# Editing a minibinder against a DUF2237 protein

A tryptophan on a strand, surrounded by loops bearing both oily and polar side chains, marks this site on the DUF2237 domain-containing protein from Ustilaginaceae.

Target sequence: MDRPLNVFGRPLAQCGTNPITGFYRDGYCNTGPADGGSHTVAAVVSQKWLDYSASKGNDLRPMLSEGCSWCLCVSRWKQSLDAYKRGELAKDGVPKIKLQATHQRALDMVSIDDLKAFALDDASNTPNSASQDPANGGPIR

Starting minibinder: QRLSEAEMKKLIRMFEGSKNPEVQGYAASTLLRALGLAQALLDYLKKQGLSKRQRARILRKAAEYAPPEYRESFKNLN

Folding the sequences together gives this model.
Amino acid sequence: MDRPLNVFGRPLAQCGTNPITGFYRDGYCNTGPADGGSHTVAAVVSQKWLDYSASKGNDLRPMLSEGCSWCLCVSRWKQSLDAYKRGELAKDGVPKIKLQATHQRALDMVSIDDLKAFALDDASNTPNSASQDPANGGPIR
Amino acid sequence: QRLSEAEMKKLIRMFEGSKNPEVQGYAASTLLRALGLAQALLDYLKKQGLSKRQRARILRKAAEYAPPEYRESFKNLN
């Protein structure tokens, strides 16, 4: 009945089902008290990130490959962001973000601006997005 | 979630071949969801010839990642 909320305060979108992701293995980046890792960041992983994360003790390559959607532990996504900011990881080594599928609890550790910098989507895909300019009628139909 | 026999066997191999708790959790929880309850998972693992130690490891990981609706099914396993 009640759906968790994404970073825009709207119902959480599905992240992916092939492979089926989410702490509860239902395709959603939902979280709860048992989820110590906060698997709230809906991301599309690259081979570069998979190799980088393996080098940091998080080898997900047995189940993920280039282009897979996965609900990442927020601290692991932040780890790659920080490495990029230090010049130790190329920008395409930071997983791209599905904002509509990213749980609002991710904001406890990373900022919305940081997530938006790697986003595959944005708030303008929302039916009643506040980002549209009513005076111009918006380019989005 | 329906899985083929081949897919379930691949998940067992994935669990056994990885030291990463995330990968182990994925494999175990996906098997649990495909089989529907903890006793069905245990019975399947016995049928596959897994040792008592191997079955316990998989069941522990499945319990750690189990949604609330599965938690009762972990009681009184045979």

The binder's second helix supplies most contacts: Tyr26 lies against the target's Trp70, Val23 meets the target's Leu60, Pro62 and Met63, and Ser29 and Arg33 engage the target's Arg25. All structures and binding outcomes here are predictions from modelled interfaces, not measurements.

Edits are always to the binder, and each variant is compared with the baseline, the best design so far.

## Thr30Glu and Glu64Arg

Q: Thr30 grazes the target's Ile20, and Glu64 its Phe23. What happens with glutamate at 30 and arginine at 64?

A: The pair is predicted to strengthen binding and enters the baseline. Arg64 hydrogen-bonds to the target's Ala34 backbone and Glu22 to its Trp70, while Ser29 and Arg33 lose hydrogen bonds to its Arg25. Glu30 still only grazes the target. Arginine's reach may help, though neither edit is tested alone.

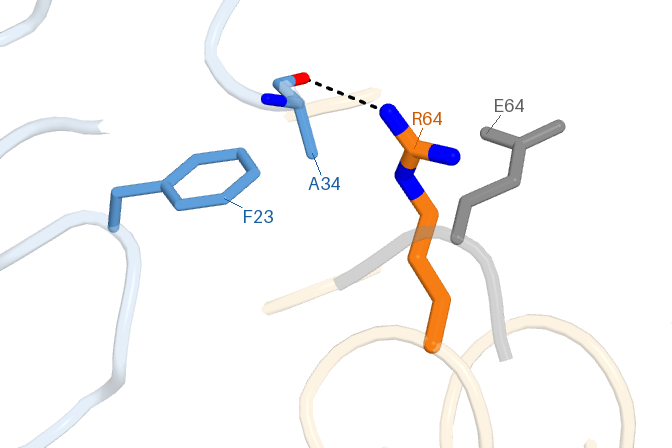
Glu64Arg, with the old side chain gray, the new one orange, and the target's Phe23 and Ala34 blue. Throughout, dashed lines are the polar contacts of just the one model drawn; the text goes by what most predictions agree on, which may be fewer bonds.

## Glu22Met and Glu30Met

Q: Glu22 hydrogen-bonds to the target's His39 and Trp70 and touches its Leu60; Glu30 brushes its Ile20. How do methionines compare?

A: The modelled interaction gets far weaker, and no reliable bound arrangement emerges. Methionine probably cannot replace the hydrogen bonds accepted by Glu22's carboxylate.

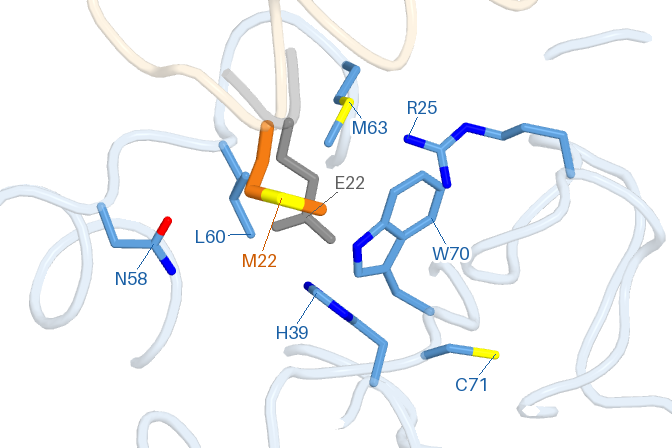
Glu22Met beside the target's His39, Leu60 and Trp70.

## Lys9Gln, Glu22Asp and Arg64Glu

Q: Lys9 has no lasting contact, Glu22 bridges the target's His39 and Trp70, and Arg64 reaches its Ala34. What follows from neutralizing the first, shortening the second and reverting the third?

A: This variant is a poorer predicted binder. Asp22 holds the target's His39 but loses its Leu60 and Trp70, suggesting that length matters as well as charge. Glu64 also gives up the backbone hydrogen bond, so the cost may be shared.

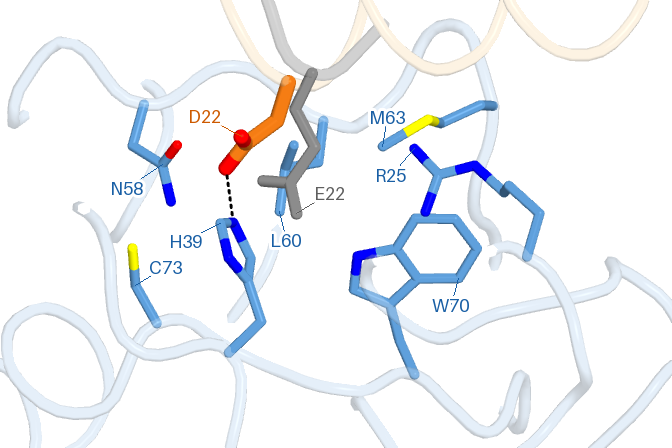
Glu22Asp with the target's His39, Leu60 and Trp70.

## Asn20Asp, Glu22Gly, Ser29Ile and Glu30Pro

Q: Asn20 hydrogen-bonds to the target's Asn58 and Asp59 backbone. Glu22 engages its His39 and Trp70, Ser29 touches its Arg25, and Glu30 skims its Ile20. What does replacing all four do?

A: The predicted effect is strongly negative, and the binder cannot be placed with confidence. Glycine removes Glu22's side chain, and both glycine and proline may destabilize the second helix.

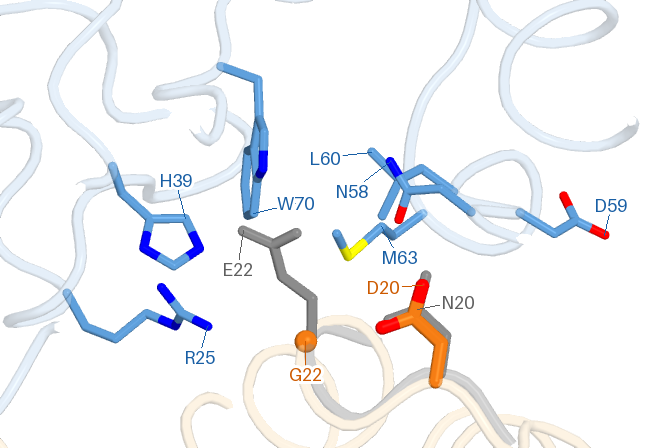
Glu22Gly and Asn20Asp, laid onto the earlier pose, near the target's His39, Asn58, Asp59 and Trp70.

## Asn20Phe, Glu22Asp, Val23Thr and Tyr26His

Q: Asn20 and Glu22 supply hydrogen bonds, Val23 rests on the target's Leu60, Pro62 and Met63, and Tyr26 on its Pro19, Met63 and Trp70. How does this combination fare?

A: It is predicted to weaken binding greatly, leaving no dependable geometry. The more polar threonine and histidine may suit the oily patch poorly, and phenylalanine cannot reproduce asparagine's hydrogen bonds.

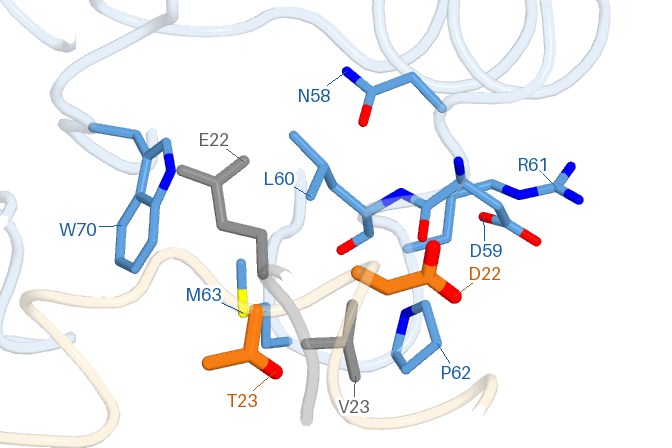
Glu22Asp and Val23Thr, laid onto the earlier pose, by the target's Leu60, Pro62, Met63 and Trp70.

## Ala34Gly and Pro67Ala

Q: Neither the binder's Ala34, in the second helix, nor its loop residue Pro67 steadily touches the target in this baseline. What comes of making both smaller?

A: The modelled interaction gets stronger, and both edits are kept. Ala67 settles against the target's Tyr24 and Arg25, and Pro68 against its Phe23 and Tyr24, while the binder's Tyr65 leaves Phe23. Removing proline's constraint may let the loop fit these rings, although Gly34 could contribute.

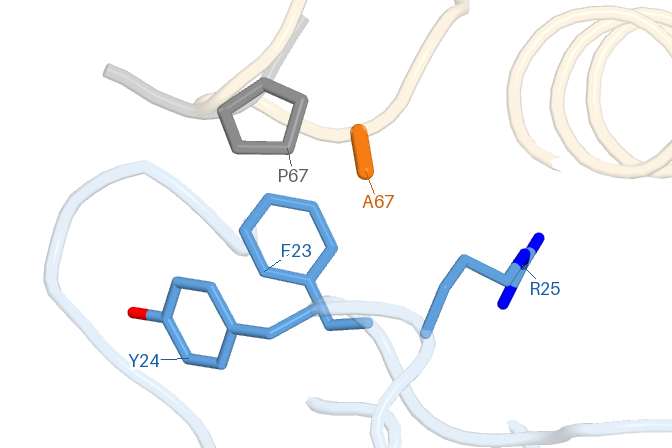
Pro67Ala, with the old binder laid onto the new pose, beside the target's Phe23, Tyr24 and Arg25.

## Arg2Asn and Ser4Thr

Q: Arg2 and Ser4 lie in the opening loop, without stable target contacts. Do other polar residues change anything?

A: Predicted binding is essentially unchanged, so the baseline stays. Neither replacement engages the target, which probably explains the result.

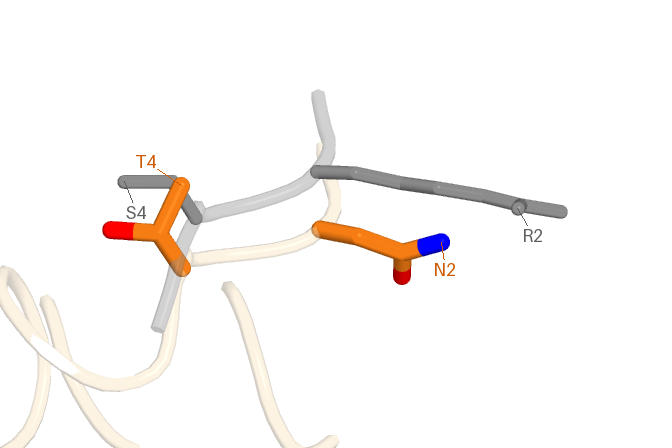
Arg2Asn and Ser4Thr, with no target residue close enough to draw.

## Tyr26Met and Ala67Trp

Q: Tyr26 nestles among the target's Pro19, Arg25, Met63 and Trp70, and Ala67 meets its Tyr24 and Arg25. What if position 26 loses a ring and 67 becomes aromatic?

A: The result is a much poorer predicted binder, with no trustworthy placement. Methionine lacks tyrosine's broad face, and tryptophan may crowd the loop; either could be responsible.

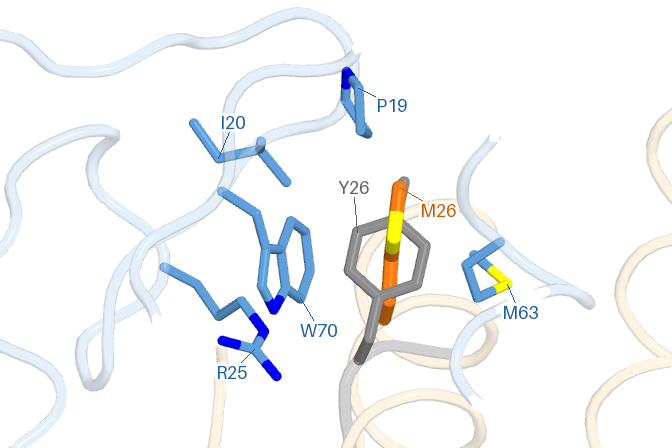
Tyr26Met among the target's Pro19, Arg25, Met63 and Trp70.

## Ser29Glu and Pro68Ile

Q: Ser29 touches the target's Arg25, while Pro68, starting the fifth helix, lies on its Phe23 and Tyr24. How do glutamate and isoleucine perform?

A: Predicted binding weakens sharply, and the binder's position becomes uncertain. Glutamate could in principle pair with arginine, but its size, or the loss of proline's rigid ring, may outweigh that attraction.

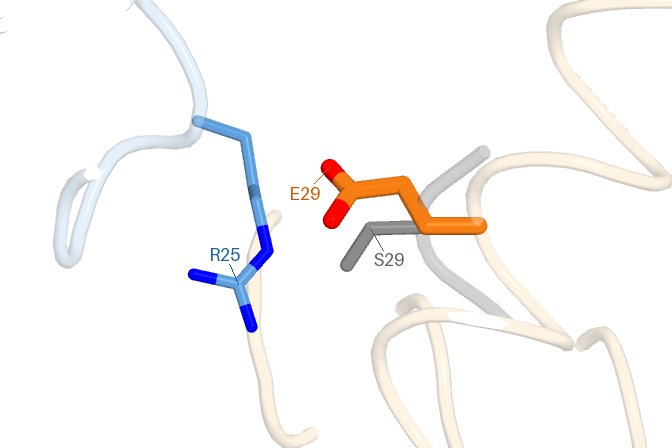
Ser29Glu next to the target's Arg25.

## Ser29Trp and Pro68Tyr

Q: With Ser29 again on the target's Arg25, and Pro68 on its Phe23 and Tyr24, what do aromatic replacements bring?

A: The modelled interaction gets much weaker. Trp29 still touches the target's Arg25, as Tyr65 now does, but Tyr68 finds no steady partner. Ala67 loses the target's Arg25 and Met14 its Met63, suggesting that the added bulk shifts the binder.

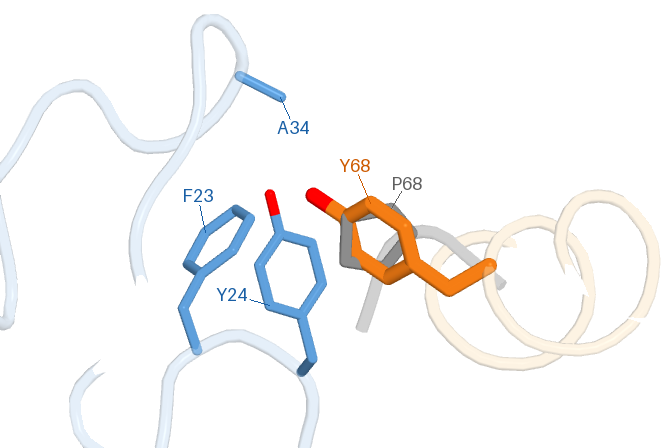
Pro68Tyr with the target's Phe23, Tyr24 and Ala34.

## Lys19Arg, Lys46Glu and Ala56Glu

Q: Lys19 in a loop, Lys46 in the third helix and Ala56 in the fourth lack regular target contacts. Does a more negative binder behave differently?

A: The predicted effect is about neutral, and the edits are dropped. None of the new residues engages the target, and Pro68 loses the target's Phe23 at no evident cost.

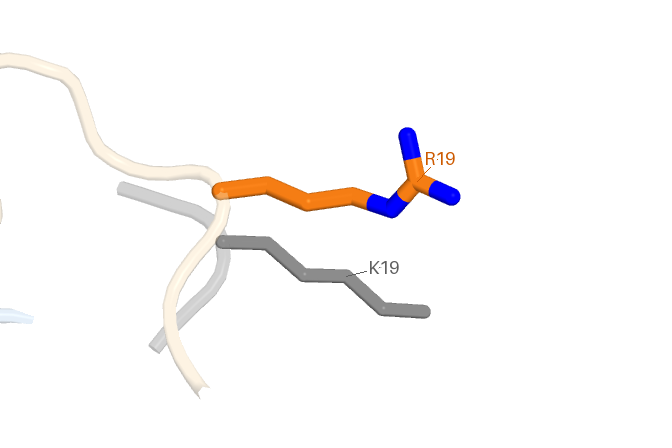
Lys19Arg, with no target residue near enough to show.

## Met14Phe, Asn20Tyr and Ala56Glu

Q: Met14, in the first helix, leans on the target's Pro62 and Met63, Asn20 bonds to its Asn58 and Asp59, and Ala56 has no steady partner. What do two rings and a glutamate do?

A: They are predicted to weaken binding severely, and no convincing complex forms. Ala56Glu appeared in the preceding neutral variant, so suspicion falls on the rings, which may crowd the target's loop and disrupt hydrogen bonding.

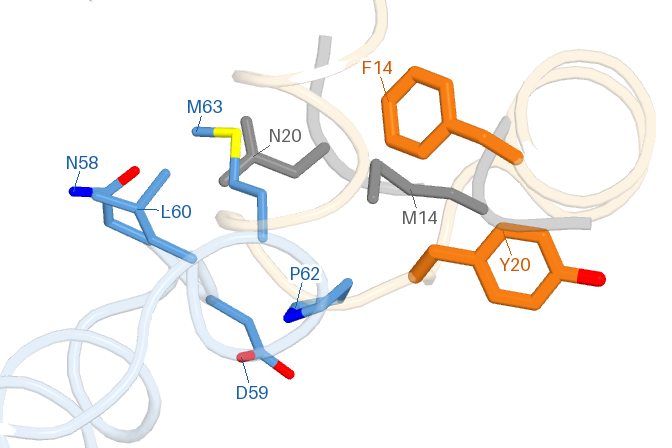
Met14Phe and Asn20Tyr, laid onto the earlier pose, along the target's Asn58, Asp59, Pro62 and Met63.

## Met8Lys, Lys10Arg, Ser29Thr and Lys46Glu

Q: Of these residues, only Ser29 consistently touches the target, at Arg25. What happens when it becomes threonine alongside edits in the first and third helices?

A: This is a better predicted binder and becomes the baseline. Thr29 keeps the same partner, and the others gain none. Threonine's extra methyl might improve the fit, but the contacts do not reveal which edit helps.

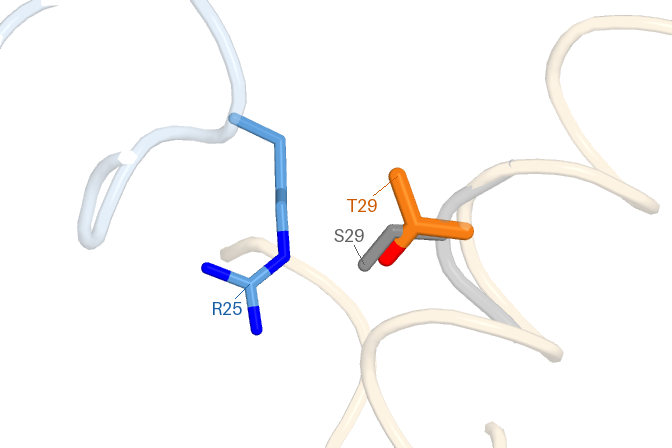
Ser29Thr beside the target's Arg25.

## Met14Val and Pro68Ala

Q: Met14 covers the target's Pro62 and Met63, and Pro68 its Phe23 and Tyr24. What follows from trimming both?

A: The predicted effect is heavily negative, with the bound orientation unresolved. Smaller side chains plausibly leave both hydrophobic patches poorly covered.

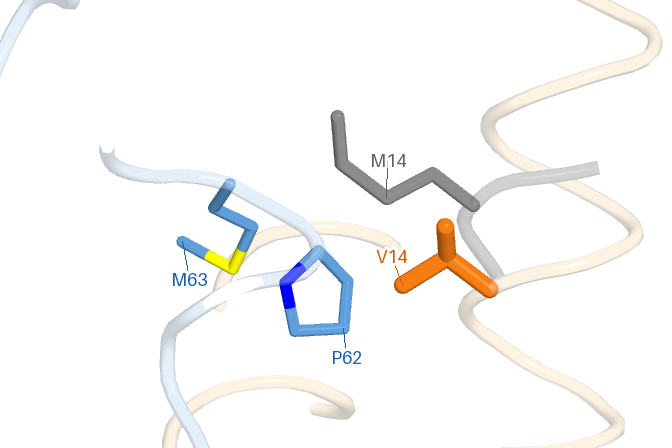
Met14Val near the target's Pro62 and Met63.

## Glu22Gln and Arg33Glu

Q: Glu22 now touches the target's Leu60 and Met63 and hydrogen-bonds to its Trp70; Arg33 bonds to its Arg25 backbone. What does changing their charges do?

A: Modelled binding becomes far weaker, without a credible docked structure. Glutamine is a weaker hydrogen-bond acceptor than glutamate, and Glu33's carboxylate cannot donate to a backbone carbonyl, so both edits may hurt.

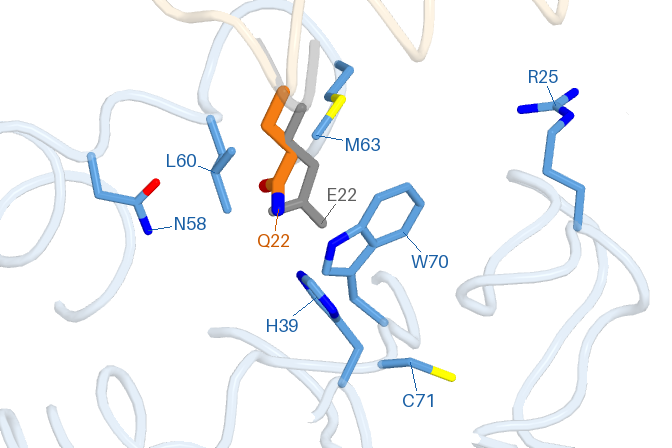
Glu22Gln amid the target's His39, Leu60, Met63 and Trp70.

## Glu16Phe, Ile58Phe and Asn76Leu

Q: Glu16, Ile58 and Asn76, in the first, fourth and fifth helices, make no sustained target contact. How do large hydrophobic replacements fare?

A: Together they are predicted to strengthen binding and are kept. None gains a steady target contact, so the interface offers no explanation; altered packing within the binder is one possibility.

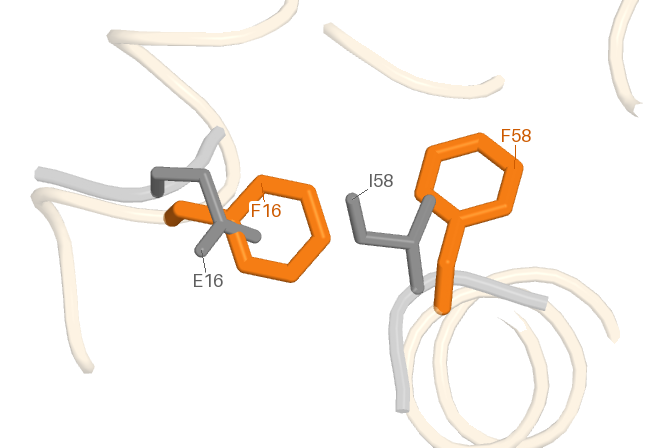
Glu16Phe and Ile58Phe, with no target residue within drawing range.

## What this target wants from a binder

That last variant is the overall best, and a far better predicted binder than the start. It carries Met8Lys, Lys10Arg, Glu16Phe, Ser29Thr, Thr30Glu, Ala34Gly, Lys46Glu, Ile58Phe, Glu64Arg, Pro67Ala and Asn76Leu.

Final sequence: QRLSEAEKKRLIRMFFGSKNPEVQGYAATELLRGLGLAQALLDYLEKQGLSKRQRARFLRKAARYAAPEYRESFKLLN

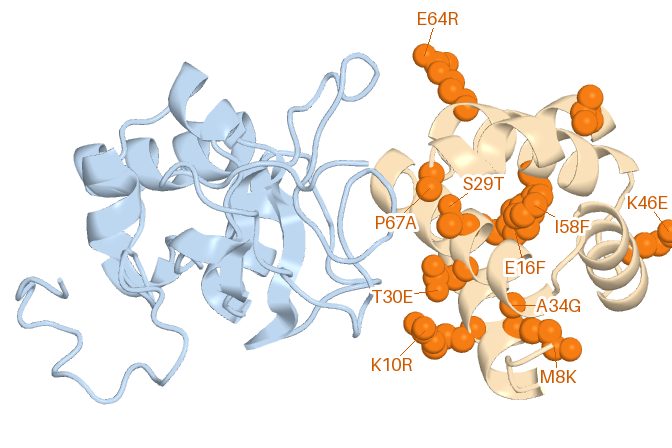
The final complex, with the target pale blue, the binder pale orange, and side chains that differ from the start as orange spheres.

Because edits came in groups, preferences at single positions are inferences. The predictions favor a hydrophobic center, with Met14 and Val23 on the target's Pro62 and Met63, and Tyr26 against its Trp70. Alongside, they favor Asn20 bonding to the target's Asn58 and Asp59, and a glutamate at 22, long enough to reach its Trp70.

Along the target's Phe23, Tyr24 and Arg25, they favor compact binder residues (Thr29, Ala67 and Pro68), with Arg33 as a hydrogen-bond donor. They argue against bulk at 29, 67 and 68, rings at 14 and 20, trimming the hydrophobic contacts, and shortening or neutralizing Glu22.